The target is a rhodanese-like domain-containing protein from Winogradskyella: MGLLDILFGKKTNSIETYLDNDAIVLDVRTQKEFDAFHFENVVHIPISELKSRVNEVKQRNKPVIAHCKSGVRSARAVSILKANGIDAINGGGLPAMQNVLQ

The starting binder is a nanobody, numbered sequentially along its chain: QVQLQESGGGLVQAGGSLRLTCALSERLSSNFALGWFRQPPGKEREFVASLNWADRKTHYTDSVKGRFTISRDNAENTLYLQMNSLKTEDTAVYYCAAFELVGPSRYSVREYWGQGTQVTVSS

Co-folded model of the target and the binder:
């Protein structure tokens, strides 16, 4: 348990908190999935391209909510983003994001 | 800017007690936690105790549990460390610190540190 967990307790960062702090939404699904349906005002970079295109996200200087269809690819996306110094959370899949973006 | 000023240190015999005081320069909001840290001679600074400002939950390092009590005074913007049953190994410079949770990630914090107060426990 790290010092921050001791100081602040164990908290789950919420999608709503990130949205309140001007976070961008990053859709890491395939181009085909994105073309079929996507939320408005999102950045789209398929997970397979994210490492090579991470600077496009970094330049925005904003917190990131990564999402995909089910949450599995977006968990990997968060790992890539954090490795590059970007503050990011896993927004999960389409149902979770639809509940907060409506 | 939050500024912190420790006081209450000094020389005390083993088994004795001291009360450390940390005066805060301004009223803190609920996104803060405060703590006491110490640096024993020739060693790195280590965690002693913490208090979450919003819900008042406390934590202590194992070596001080049951002997030290962290507390706050809402009216005077003051953090205390009551140290009882002092041992020679408690000899250290004691620091008050405040941690401000900034941004949506709880791993984004701003740190504020006092200058420290010496506690010397003689046998």
């Amino acid at each position: 348990m790290g010092l921050l967990d001791i100081l602040f307790g164990k908290k789950t960062n919420s999608i709503e908190t990130y949205l309140d702090n001007d976070a961008i939404v990053l859709d890491v699904r395939t181009q085909k999935e994105f073309d079929a349906f996507h939320f408005e005002n999102v950045v789209h970079i398929p997970i397979s391209e994210l490492k090579s295109r991470v600077n496009e996200v970094k330049q925005r200087n904003k917190p990131v909510i990564a999402h995909c269809k089910s949450g599995v690819r977006s968990a990997r996306a968060v790992s890539i983003l954090k490795a590059n110094g970007i503050d990011a959370i896993n927004g999960g899949g389409l149902p979770a994001m639809q509940n907060v973006l409506q | 800017q939050v500024q912190l000023q420790e006081s209450g240190g000094g020389l005390v015999q083993a088994g004795g007690s001291l009360r450390l005081t940390c005066a805060l320069s301004e009223r803190l909001s609920s996104n803060f936690a405060l703590g006491w840290f110490r640096q024993p001679p020739g060693k790195e600074r280590e965690f002693v105790a913490s208090l979450n400002w919003a819900d008042r939950k406390t934590h202590y390092t194992d070596s001080v549990k049951g002997r030290f009590t962290i507390s706050r005074d809402n009216a005077e913007n003051t953090l205390y460390l009551q140290m009882n049953s002092l041992k020679t190994e408690d000899t250290a410079v004691y620091y008050c610190a405040a941690f401000e949770l900034v941004g949506p990630s709880r791993y984004s914090v701003r740190e504020y540190w006092g200058q420290g107060t010496q506690v010397t426990v003689s046998s």

The site spans the target's N-terminal helices and their connecting loop, plus Pro63 and the region around Asp87. All structures, contacts and outcomes here are computed, and none has been checked by experiment.

Step 1 changes proline 104 to histidine, arginine 106 to lysine and valine 109 to methionine in CDR3. The starting design has no reliable pose, so its contacts are unknown. The variant ranks about the same and is not kept. Its placement is also uncertain.

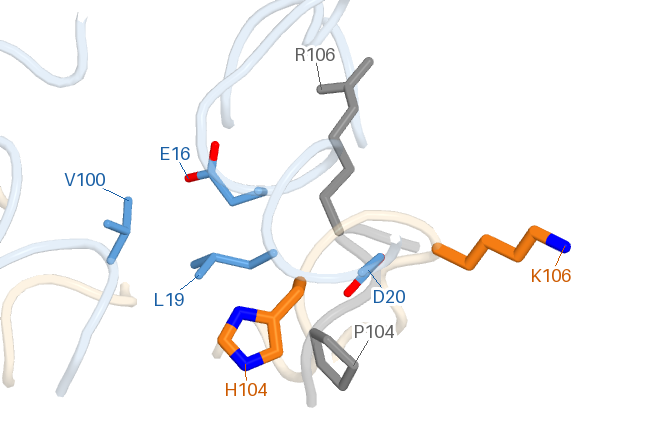
Proline 104 to histidine and arginine 106 to lysine (old side chains gray, new orange), with target Glu16, Leu19 and Asp20 (blue). Only one of the repeated predictions is pictured each time, with dashes for its possible hydrogen bonds; a bond that most other predictions lack is treated as absent in the text.

Step 2 changes alanine 33 to leucine in CDR1, with proline 104 to glutamate and arginine 106 to tyrosine, again from unknown contacts. It ranks worse and is dropped. No dependable pose emerges to explain why.

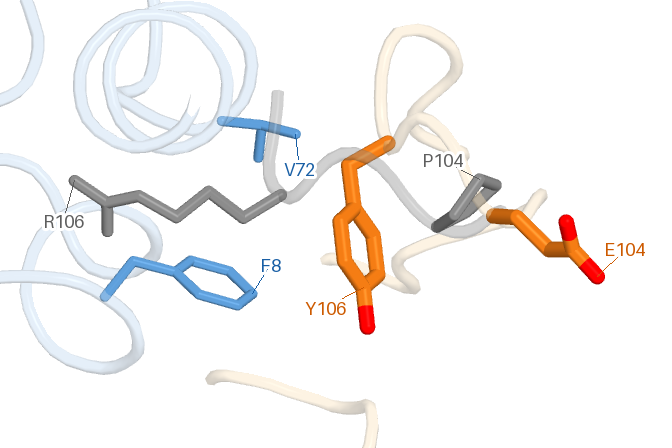
Arginine 106 to tyrosine and proline 104 to glutamate, with target Phe8 and Val72.

Step 3 changes serine 29 to threonine and serine 30 to methionine in CDR1, plus proline 104 to valine, all without known contacts. Predicted binding is stronger, and this becomes the working design. A pose appears, with Thr29 against target Asp87. Met30 lies against target Thr17, Tyr18, Asn21, Pro63 and Asp87, its backbone hydrogen-bonding to Asp87. Val104 grazes target Thr12, Asn13 and Ile15. Flexible, nonpolar methionine plausibly suits the tyrosine and proline rings, though no change is isolated.

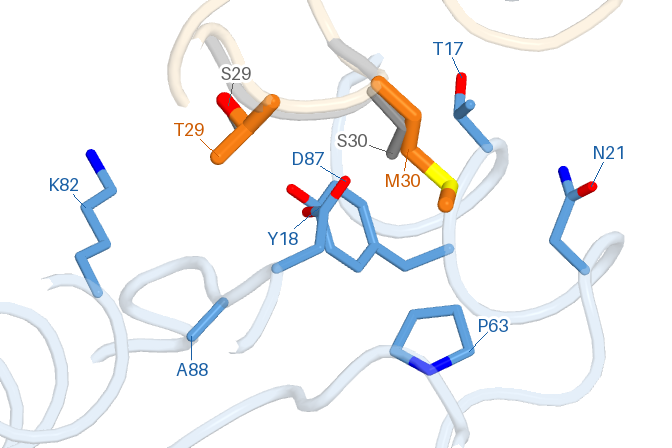
Serine 30 to methionine and serine 29 to threonine, with target Tyr18, Asn21, Pro63 and Asp87.

Step 4 changes asparagine 31 to aspartate and phenylalanine 32 to leucine in CDR1. Asn31 rests on target Ser14, Tyr18 and Ile89, while Phe32 brushes target Phe8. The calculation strongly disfavors the pair. The pose becomes uncertain, perhaps because a charge is costly beside nonpolar groups or the aromatic ring supports the loop.

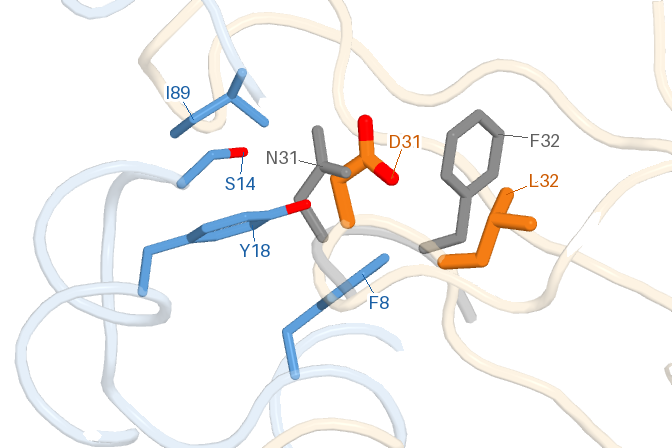
Asparagine 31 to aspartate and phenylalanine 32 to leucine, with target Phe8, Ser14, Tyr18 and Ile89.

Step 5 pairs asparagine 31 to isoleucine, at that same patch, with glycine 103 to alanine in CDR3, where the backbone hydrogen-bonds to target Ser14. The variant ranks far lower. It cannot be placed reliably; branching at 31 or an added methyl at 103 may crowd the interface.

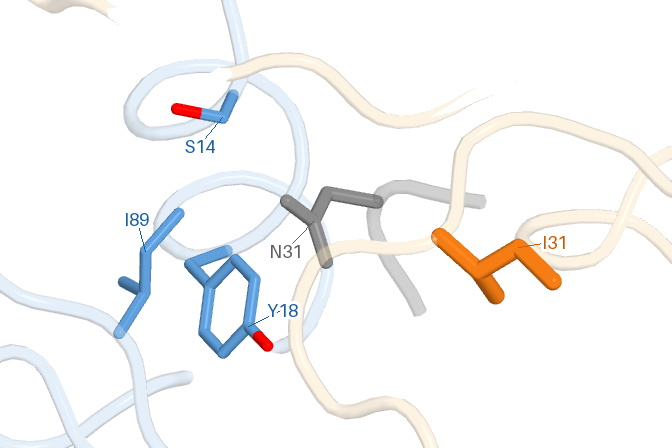
Asparagine 31 to isoleucine, with target Ser14, Tyr18 and Ile89.

Step 6 changes arginine 106 to asparagine and tyrosine 107 to threonine in CDR3. Arg106 leans on target Thr12 and bonds with it backbone to backbone; Tyr107 has no consistent partner. The pair is predicted to be beneficial and is kept. Thr107 now makes the backbone pairing and another hydrogen bond to target Thr12's backbone. Asn106 only skims target Thr12 and Asn13, and Met30 loses its packing against target Asp87. A small hydroxyl-bearing residue probably suits this loop's exposed backbone.

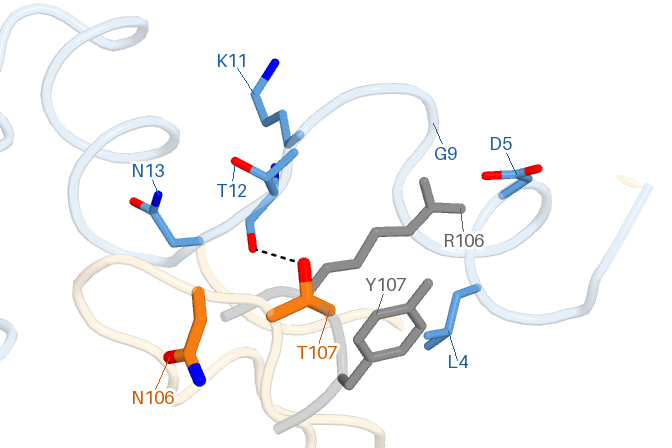
Tyrosine 107 to threonine and arginine 106 to asparagine, with target Lys11, Thr12 and Asn13.

Step 7 changes phenylalanine 32 to tryptophan, at the light contact with target Phe8, and threonine 107 to tyrosine, at the bonds to target Thr12. Predicted binding is much weaker. No trustworthy pose remains. Both residues grow, and tyrosine probably cannot reproduce threonine's bonding, although an earlier design held a pose with it.

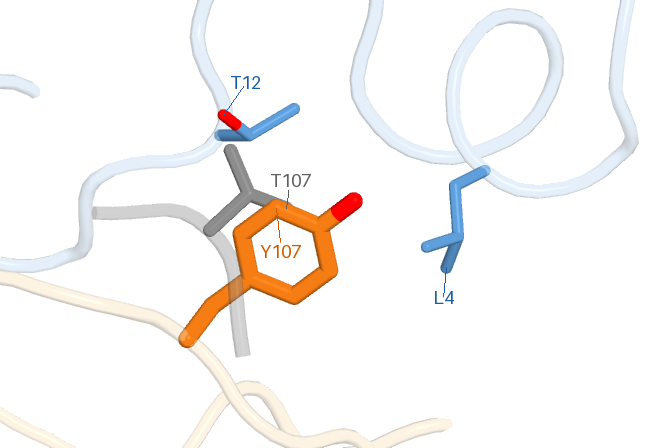
Threonine 107 to tyrosine, with target Leu4 and Thr12.

Step 8 changes valine 104 to proline and asparagine 106 to arginine. Val104 currently sits against target Ile15 and Ala96, and Asn106 skims target Thr12 and Asn13. This ranks far worse. The placement is unresolved; proline may restrict the loop's shape, but its effect is not separated from arginine's.

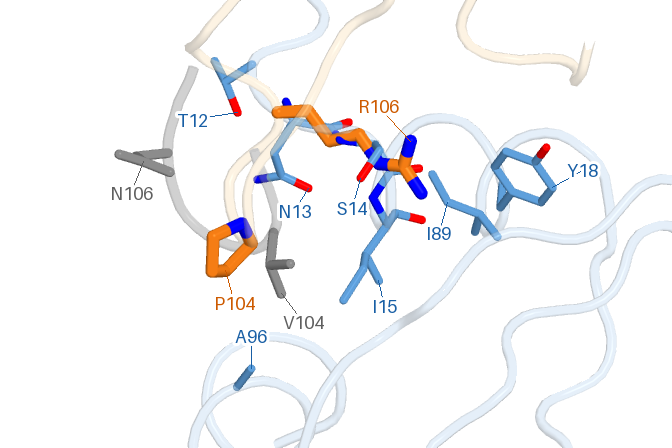
Valine 104 to proline and asparagine 106 to arginine, with target Thr12, Asn13, Ile15 and Ala96.

Step 9 changes glycine 103 to lysine and asparagine 106 to threonine. Gly103 pairs backbones with target Ser14, while Asn106 lightly meets target Thr12 and Asn13. The changes are predicted to be strongly deleterious. The pose is no longer dependable, possibly because a side chain at 103 obstructs the close backbone approach.

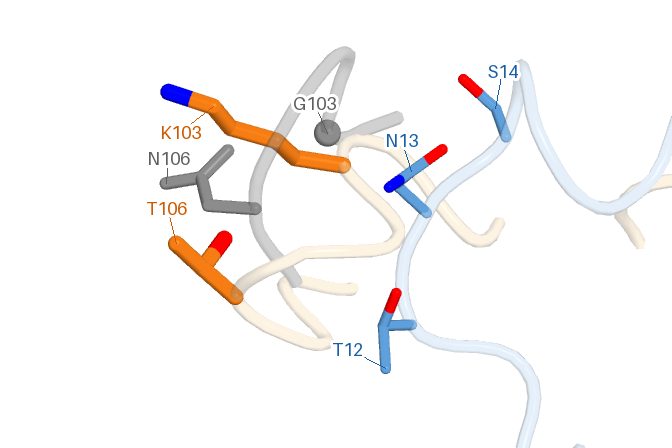
Glycine 103 to lysine and asparagine 106 to threonine, with target Thr12, Asn13 and Ser14.

Step 10 changes asparagine 31 to glutamate and phenylalanine 32 to proline. Asn31 rests on target Tyr18, and Phe32 grazes target Phe8. The result ranks much lower. With no reliable pose, added charge and a distorted CDR1 are only guesses at the cause.

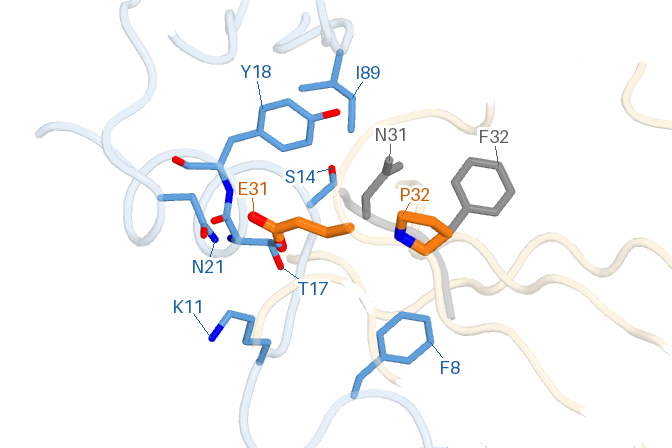
Asparagine 31 to glutamate and phenylalanine 32 to proline, with target Phe8, Ser14 and Tyr18.

Step 11 changes tryptophan 53 to leucine in CDR2 and valine 102 to serine in CDR3. Trp53 has no lasting target contact, and Val102 just reaches target Ser14. The calculation strongly favors the pair, which joins the working design. Leu53 still lacks a partner and Ser102 makes the same light touch, so the contacts do not explain the gain.

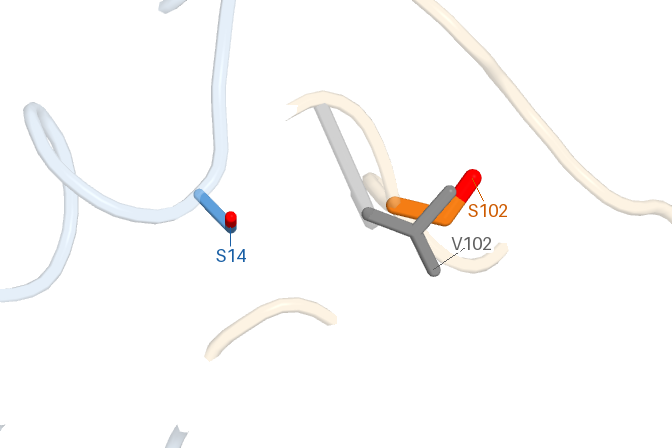
Valine 102 to serine, with target Ser14.

Step 12 changes threonine 29 to serine and valine 104 to proline, which alters the residues lying against target Asp87 and Ile15, respectively. Predicted binding is far weaker. Ser29 only brushes target Tyr18 and Asp87, and Pro104 holds no steady contact. Binder Leu101 gains packing against target Thr12, but Gly103 loses its backbone pairing with target Ser14, and Thr107 its bond to target Thr12. Proline may reshape CDR3, while serine offers less packing surface than threonine.

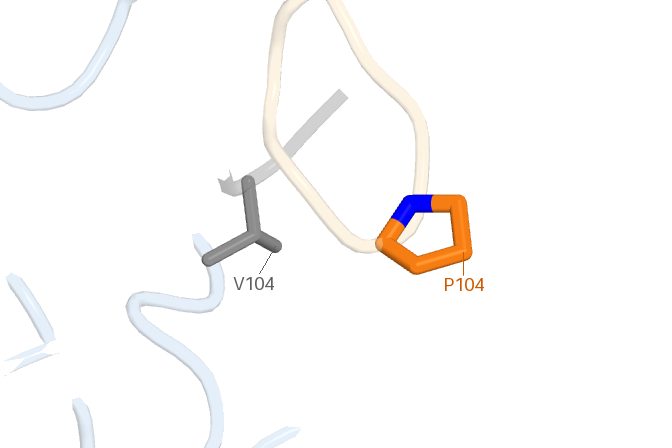
Valine 104 to proline, with no target residues drawn.

Step 13 changes threonine 29 to isoleucine and, in CDR2, alanine 54 to glutamine. Thr29 leans on target Asp87; Ala54 grazes target Thr17 and Asn21. The variant is heavily disfavored by the calculation. Its pose is uncertain, perhaps because one or both larger side chains lack room.

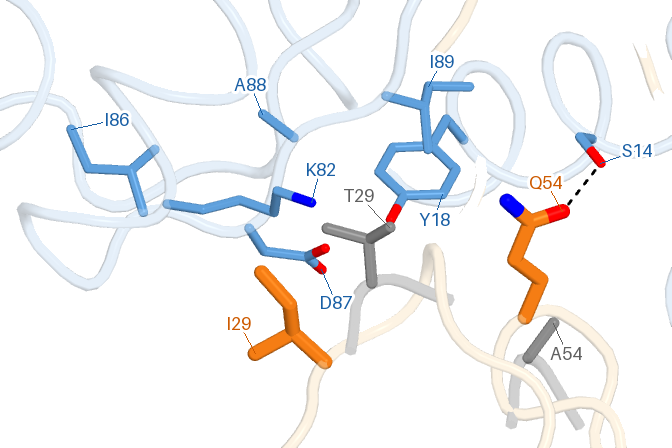
Threonine 29 to isoleucine and alanine 54 to glutamine, with target Tyr18, Lys82 and Asp87.

Step 14 changes glycine 103 to arginine and threonine 107 to valine, where the old residues hydrogen-bond to target Ser14 and Thr12, respectively. It ranks far worse. No clear placement survives. Valine has threonine's shape without its hydroxyl, and arginine may block the backbone approach; either could be responsible.

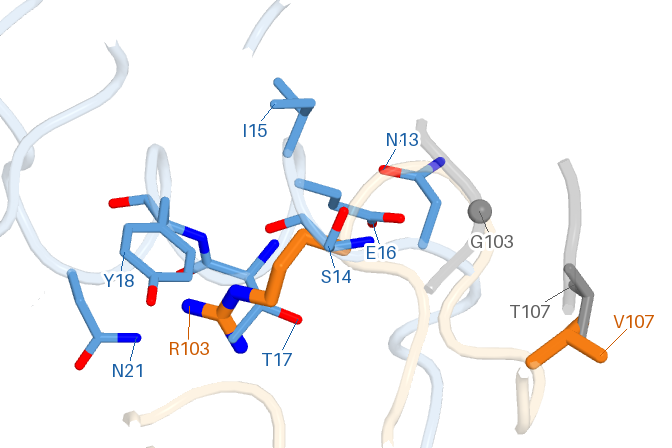
Glycine 103 to arginine and threonine 107 to valine, with target Asn13, Ser14 and Ile15.

Step 15 changes methionine 30 to serine and valine 104 to proline. Met30 nestles among target Tyr18, Asn21, Pro63 and Asp87, and Val104 meets target Ile15. Predicted binding weakens sharply. The pose is unreliable, plausibly because both loops give up nonpolar packing.

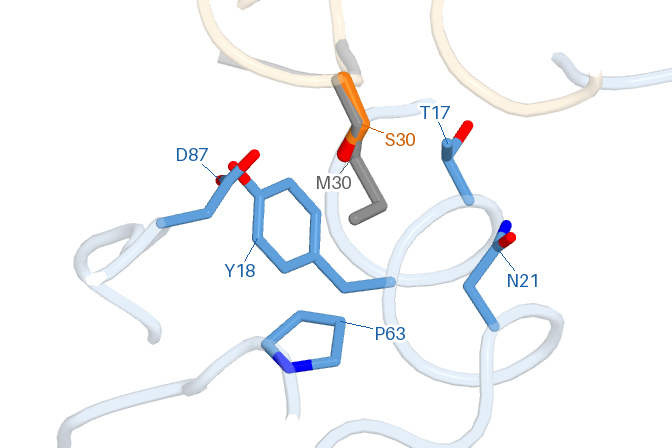
Methionine 30 to serine, with target Tyr18, Asn21, Pro63 and Asp87.

Step 16 changes methionine 30 to valine, asparagine 31 to leucine and phenylalanine 32 to tryptophan. Met30 occupies that same patch, Asn31 contacts target Ser14 and Tyr18, and Phe32 brushes target Phe8. The trio ranks far lower. No firm pose is found; shorter reach, lost polarity or added bulk could each contribute.

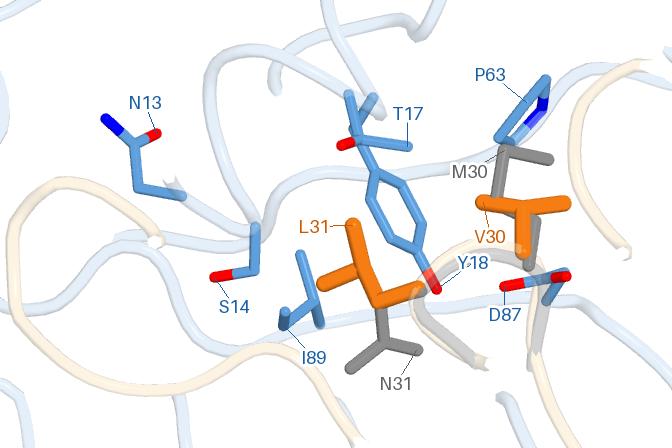
Methionine 30 to valine and asparagine 31 to leucine, with target Ser14, Tyr18, Pro63 and Asp87.

The best design carries the changes from steps 3, 6 and 11, has a confidently predicted interface and ranks far above the start: QVQLQESGGGLVQAGGSLRLTCALSERLTMNFALGWFRQPPGKEREFVASLNLADRKTHYTDSVKGRFTISRDNAENTLYLQMNSLKTEDTAVYYCAAFELSGVSNTSVREYWGQGTQVTVSS

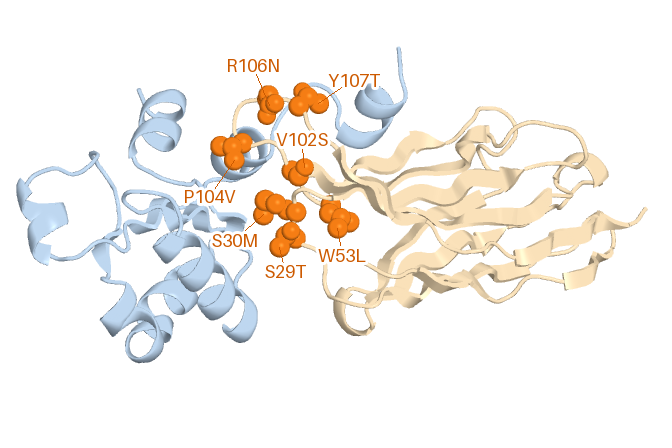
The final complex, target pale blue and binder pale orange, with side chains that differ from the start as orange spheres.

The predictions favor a binder that covers the target's hydrophobic N-terminal helix with nonpolar side chains. Binder Phe37, Val109 and Phe47 meet target Leu3, Leu4 and Ile6, respectively. Binder Ala33 and Phe99 cover target Leu7 and Phe8, and binder Leu101 also reaches Phe8. Binder Asn52 and His59 add hydrogen bonds to that helix's backbone. These roles rest on the modelled pose, as most of the positions are never varied.

In CDR1, the predictions favor small Thr29 against target Asp87, long, flexible Met30 by target Tyr18 and Pro63, and neutral, polar Asn31 by target Ser14 and Tyr18, with Phe32 retained. In CDR3, they favor Gly103 for backbone pairing with target Ser14, compact, nonpolar Val104 on target Ile15, and hydroxyl-bearing Thr107 at target Thr12. Binder Leu53 and Ser102 are favored together, for unclear reasons.

The predictions argue against proline at binder position 104, a side chain at 103, shorter residues at 30, acidic or hydrophobic residues at 31, and replacing Thr29, Phe32 or Thr107. Each of these cautions comes from combined changes, so none is established on its own.